# Side-chain preferences at a minibinder interface with UPF0336 protein NVS88_16435

The surface covered by the binder on UPF0336 protein NVS88_16435, from Mycobacteriales, comprised the exposed edge of a β-strand, the helices beside it and several loops. The 68-residue minibinder paired one of its strands with that edge and laid loops and a short helix over the surroundings.

Target sequence: MVGTHYRVDDYYEVGREKVREYARAVKDTHPAHHDEVAAKDLGYDGLIAPLTFISIVGMLAQRRLFEDKAAGLDLRHVMQTDQRLVFHRPVEVGDRLVCDVYIDSVRQMAGADIIVTKNIVRDQDEELVLTTYTTLIYRADIDVEGIG

Starting binder sequence: SLDLEFPGATVVLRRPDGTTQPLGRIPRTPDEPDDDPDRPLLRRFVVPDLDDREVRMTGEFPLADAFR

All structures and effects described here were computed predictions, and real binding may differ. Each mutant was made from, and compared with, the baseline, meaning the best design up to that point. Replacements were always in the binder and were carried forward only when a mutant became the baseline.

## The target's helices and adjoining loops

The first mutant had proline in place of Asp3, which had formed a salt bridge with target Lys18, and tyrosine in place of Phe67, which had rested against target Met59, Arg63 and Leu75. The predicted effect was to improve binding, and this mutant became the baseline. Pro3 made little contact, whereas Tyr67 kept the ring's packing and added hydrogen bonds to target Gln62 and the Met59 backbone. These bonds may explain the gain, although neither replacement was tested alone.

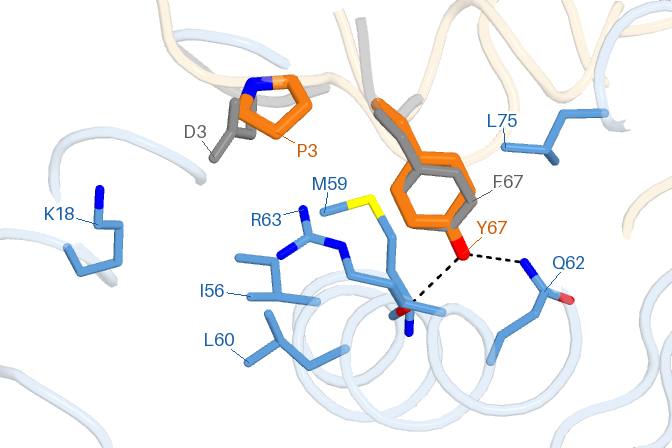
Tyrosine in place of Phe67 and proline in place of Asp3, with old side chains gray, new ones orange, and target residues, including Lys18, Met59 and Gln62, blue. Here and below, any dashes link polar atoms that lie close in one sampled model; the description keeps to bonds found in a majority of the models.

Isoleucine was then put in place of Val47, which had touched target Ile48 and Pro90, and histidine in place of Gly59, whose backbone had bonded to that of target Thr81. After these replacements, the binder was expected to bind far more loosely. It could not be placed reliably on the target, so no contacts were available to explain the loss.

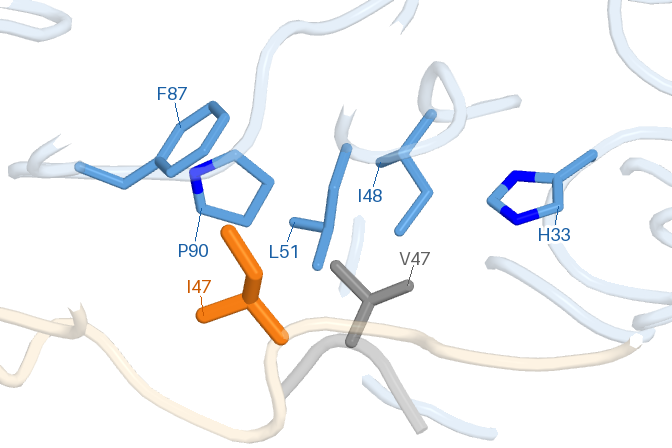
Isoleucine in place of Val47, with target Ile48, Phe87 and Pro90.

Alanine in place of Glu5 removed a side chain that had hydrogen-bonded to target Ser55 and Gln83. This mutant gained predicted affinity and became the baseline. Ala5 lay against target Thr52 and Ser55, and its backbone bonded to target Tyr22. Shielding the glutamate's charge from water may have cost more than its hydrogen bonds returned.

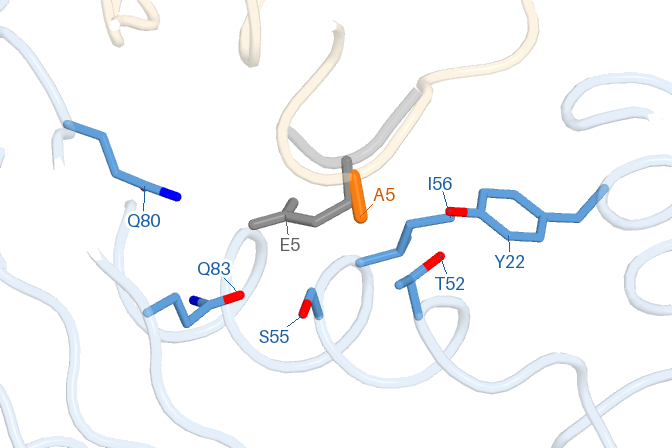
Alanine in place of Glu5, with target Tyr22, Thr52, Ser55 and Gln83.

Another mutant combined leucine in place of Phe6, glutamine in place of Arg44 and isoleucine in place of Val47. On the target, Phe6 had covered Gln80 through Gln83, Arg44 had met Asp28 and His30, and Val47 had touched Phe87 and Pro90. The exchange left a much weaker predicted binder. Leu6 reached only target Gln80, Gln44 had no stable partner, and Ile47 merely grazed the surface, so any of these losses could have contributed.

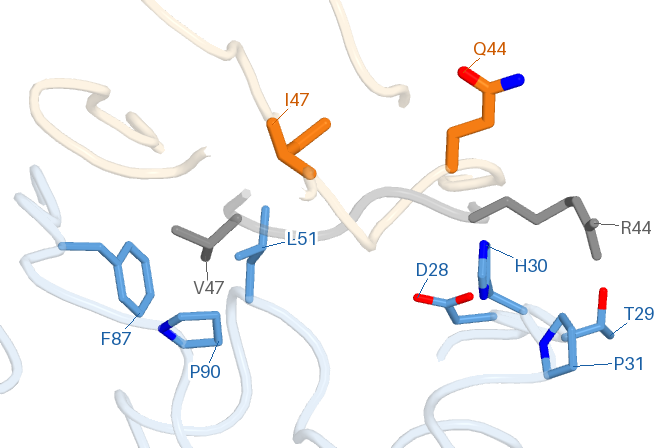
Glutamine in place of Arg44 and isoleucine in place of Val47, with target Asp28, His30, Phe87 and Pro90.

Leucine in place of Arg43 altered a residue that had only brushed the target loop from Lys27 to Thr29. The replacement was computed to be neutral for binding. Leu43 settled against target Val26 and Asp28, but binder Leu4 and Ala5 lost contacts, perhaps cancelling any benefit.

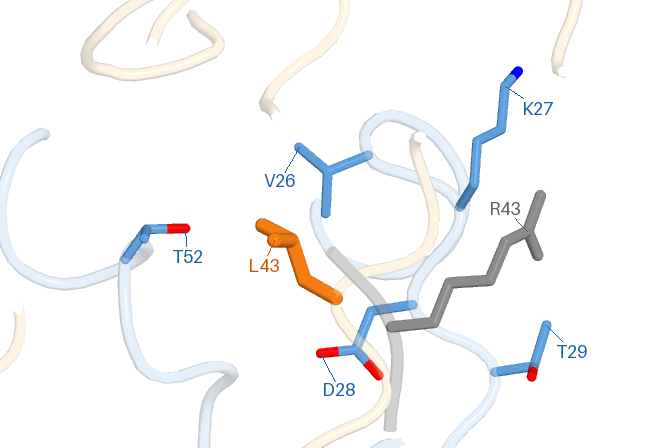
Leucine in place of Arg43, with target Val26, Lys27 and Asp28.

## The binder's helix and the loops across the interface

Isoleucine in place of Pro30 was paired with proline in place of Leu63. Pro30 had contacted target Ala25 and Lys27, while Leu63 had sat among target Phe66, Leu75, Val78, Gln80 and Leu136, with a backbone hydrogen bond to Val78. Predicted affinity worsened greatly. Ile30 kept the backbone bond to Lys27, but Pro63 had almost no contact with the pocket. Proline lacks an amide hydrogen to donate and has little reach, making it the likelier cause.

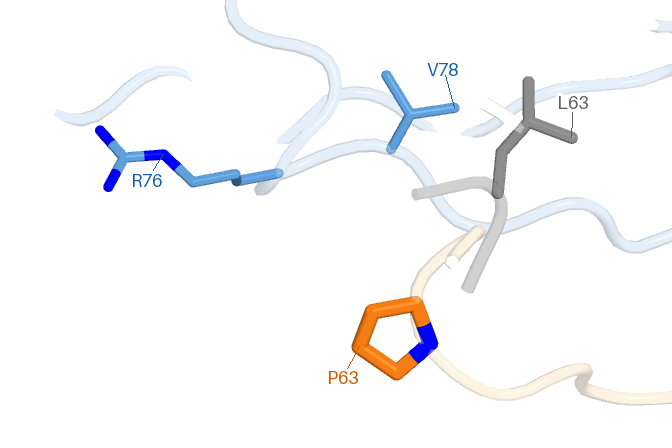
Proline in place of Leu63, with target Arg76 and Val78 and the old binder superimposed on the new pose.

The next mutant carried glutamate in place of the lightly engaged Arg43, tyrosine in place of the pocket residue Leu63, and valine in place of Tyr67, which had contacted target Met59, Gln62, Arg63 and Leu75. Their modelled effect was to reduce binding. Glu43 remained peripheral, and Tyr63 occupied the pocket and bonded to Met59 and Gln62, but Val67 retained only Arg63. The loss of the ring at position 67 was a plausible, though not isolated, cause.

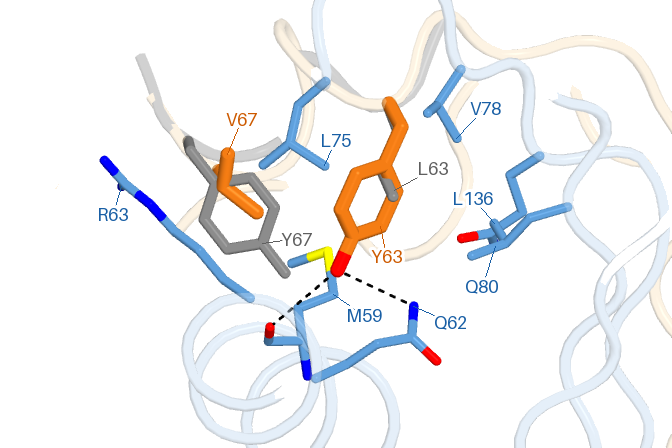
Tyrosine in place of Leu63 and valine in place of Tyr67, with target Met59, Gln62, Arg63 and Leu75.

Histidine was tried in place of Arg44, which had leaned on target His30 and made a backbone hydrogen bond to target Asp28. Afterwards the binder was expected to bind much as before. His44 kept the His30 contact and bonded to target Thr29, apparently trading one polar interaction for another.

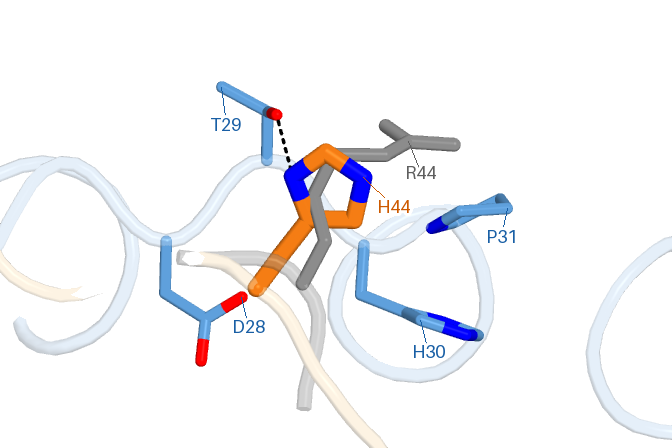
Histidine in place of Arg44, with target Asp28, Thr29 and His30.

Valine in place of Tyr67 recurred with phenylalanine in place of Val47 and leucine in place of Glu54. On the target, Tyr67 had engaged the helix around Met59, Val47 had touched Phe87 and Pro90, and Glu54 had formed a salt bridge with Arg84. The mutant lost predicted affinity by a large margin. Phe47 found target Tyr44, Leu51 and Phe87, but Leu54 lay against Arg84 without pairing its charge, and Val67 scarcely reached the target. The missing ring and salt bridge may both have mattered.

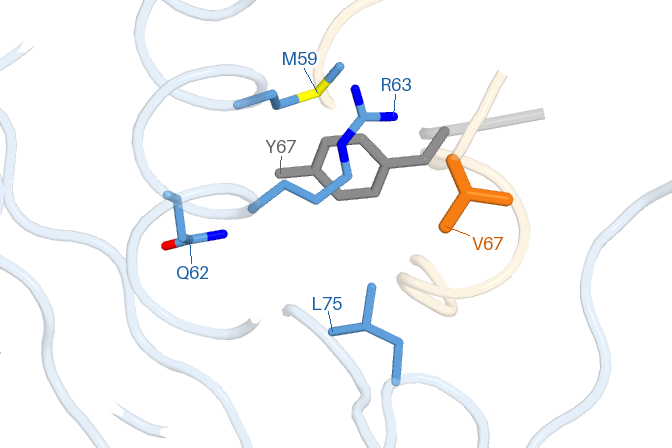
Valine in place of Tyr67, with target Met59, Gln62, Arg63 and Leu75.

Tyrosine in place of Phe45, a neighbor of target Leu51, accompanied serine in place of Ala64, which had touched target Leu75 and Glu145. The pair left an about equally good binder in the prediction. Tyr45 still met Leu51 and Ser64 still met Leu75, and the added hydroxyls formed no hydrogen bonds to the target, which probably explains the small effect.

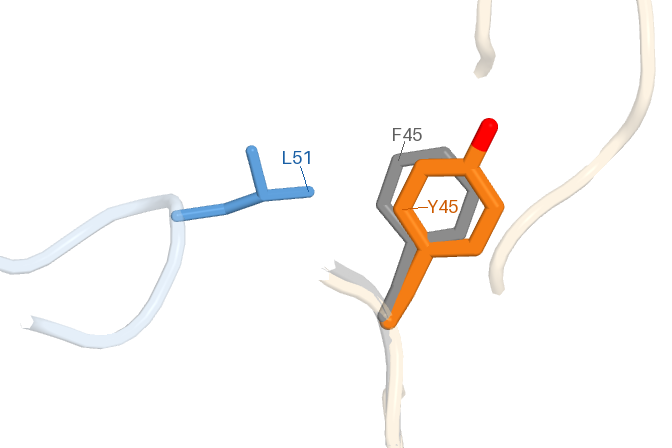
Tyrosine in place of Phe45, with target Leu51.

Methionine in place of Leu63 changed the occupant of the pocket around target Phe66, Leu75 and Val78. This replacement was predicted to be binding-neutral. Met63 preserved the backbone bond to Val78 and most of the packing, suggesting that another flexible hydrophobic side chain could fill the space.

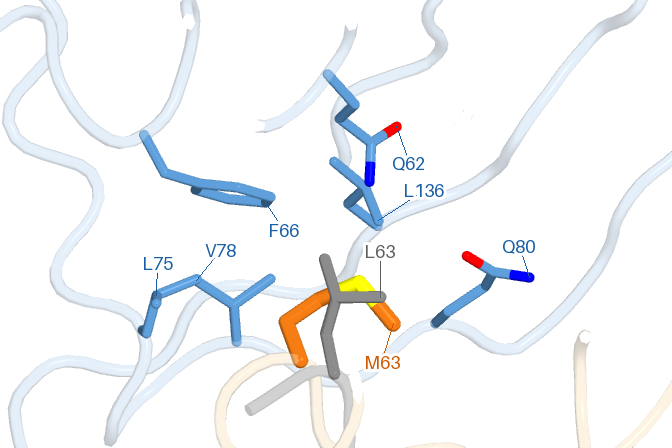
Methionine in place of Leu63, with target Phe66, Val78 and Leu136.

## The paired strands and their flanks

Phenylalanine in place of Ala5 was combined with valine in place of Arg53 and threonine in place of Glu60. Ala5 had contacted target Tyr22, Thr52 and Ser55, Arg53 had skimmed target Leu85 through Phe87, and Glu60 had rested on target Met79. Predicted affinity was maintained. Phe5 spread over target Tyr22, Phe53, Ser55, Ile56 and Met59, Val53 paired its backbone with Phe87, and Thr60 kept Met79. Position 5 seemed to have room for a ring, though the extra contacts brought no net gain.

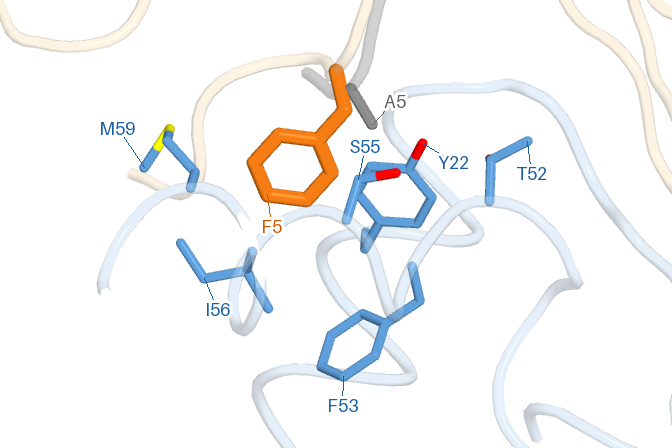
Phenylalanine in place of Ala5, with target Tyr22, Phe53, Ile56 and Met59.

Glutamine was put in place of Val55, a strand residue that had touched target Leu51 and paired its backbone with target Leu85. The computed effect was to reduce binding sharply. Gln55 kept both interactions, so these did not explain the result, although contacts shifted in the binder's loops. A polar amide may have been poorly suited to these leucines, and valine also favors strand geometry more strongly.

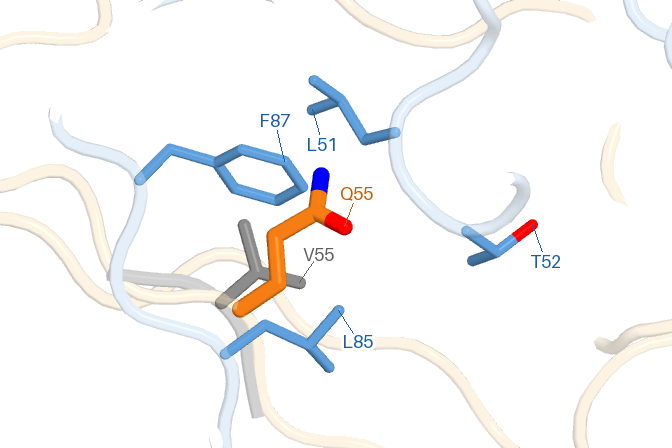
Glutamine in place of Val55, with target Leu51, Leu85 and Phe87.

Aspartate in place of Glu54 shortened the salt-bridge partner of target Arg84. After this replacement, the binder was expected to bind about as tightly as the baseline. Asp54 retained both the packing and the salt bridge, suggesting that either acid could reach the flexible arginine.

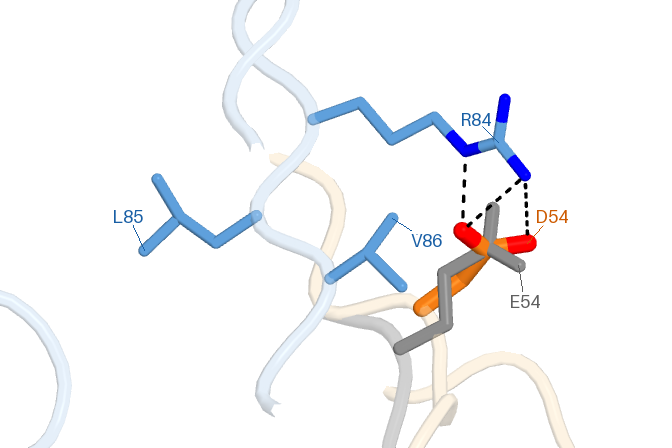
Aspartate in place of Glu54, with target Arg84, Leu85 and Val86.

A further mutant had methionine in place of Pro27, which had touched target Val26, and histidine in place of Met57, which had lain among target Thr52, Gln83 and Leu85 and bonded to the Gln83 backbone. It suffered a large loss of predicted affinity. No dependable arrangement of the complex emerged. A rigid, polar ring may fit poorly where methionine had been, but the loss of proline could also have been responsible.

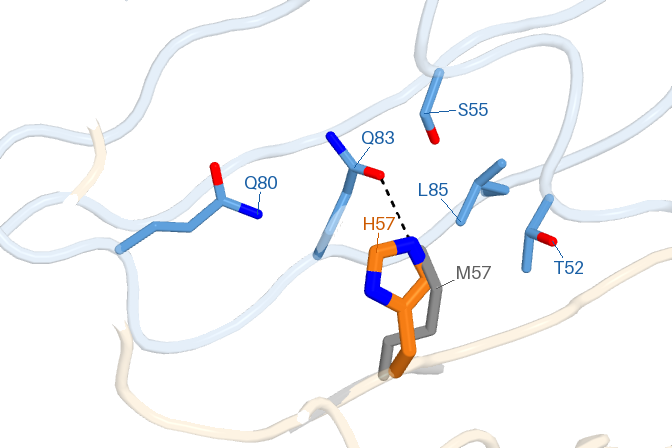
Histidine in place of Met57, with target Thr52, Gln83 and Leu85.

Asparagine was placed at binder position 61, in place of Phe61, which had both packed against target Gln80 and paired with its backbone. The exchange left a weaker predicted binder. Asn61 kept the backbone pairing but lost the packing, implying that the ring itself contributed.

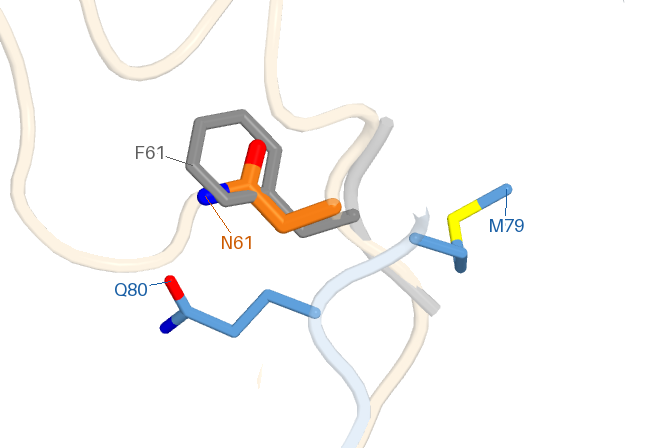
Asparagine in place of Phe61, with target Met79 and Gln80.

Leucine in place of Ile26 was joined by arginine in place of Thr58 and tyrosine in place of Leu63. Ile26 had touched target Thr52, Thr58 had hardly reached target Thr81 and Asp82, and Leu63 had filled the pocket beside target Val78. Together the replacements were predicted to help binding, and the mutant became the baseline. Leu26 kept Thr52, Arg58 formed a salt bridge with Asp82, and Tyr63 retained the pocket contacts while reaching target Met59 and hydrogen-bonding to target Gln62, a bond that binder Tyr67 gave up. The new charge pair and the fuller pocket were both plausible contributors. Tyr63 had also appeared in a mutant that fared worse, but there binder Tyr67 had been replaced.

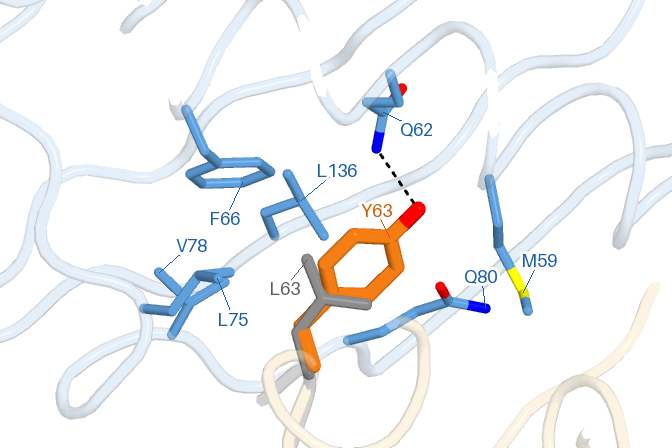
Tyrosine in place of Leu63, with target Met59, Gln62, Phe66 and Val78.

## The interface as a whole

This baseline was the best design overall and was predicted to bind far better than the start. It carried Pro3, Ala5, Leu26, Arg58, Tyr63 and Tyr67.

Final binder sequence: SLPLAFPGATVVLRRPDGTTQPLGRLPRTPDEPDDDPDRPLLRRFVVPDLDDREVRMRGEFPYADAYR

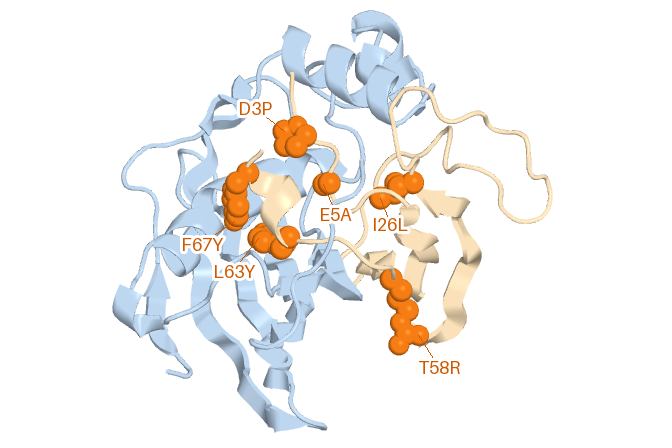
The final complex, with the target pale blue, the binder pale orange and side chains that differ from the start as orange spheres.

The predictions favored a binder whose backbone at positions 55, 57, 59 and 61 paired with the target strand from Gln80 to Leu85. Nonpolar side chains mattered along this edge, since single polar replacements of binder Val55 and Phe61 lowered predicted affinity even with the pairing intact. The best design also matched the strand's charges, with an acid at position 54 facing target Arg84 and arginines at 56 and 58 facing target Asp82.

In the binder's helix, the predictions favored leucine, methionine or tyrosine at position 63 to fill the largely hydrophobic pocket, and tyrosine at 67 against target Met59 and Arg63. Position 5 was better nonpolar than acidic, while positions 43, 44, 45 and 64 tolerated some variation. On the less certain evidence of combined replacements, the predictions also favored keeping binder Phe6, Val47, Met57 and Gly59, and avoiding proline at 63 and valine at 67.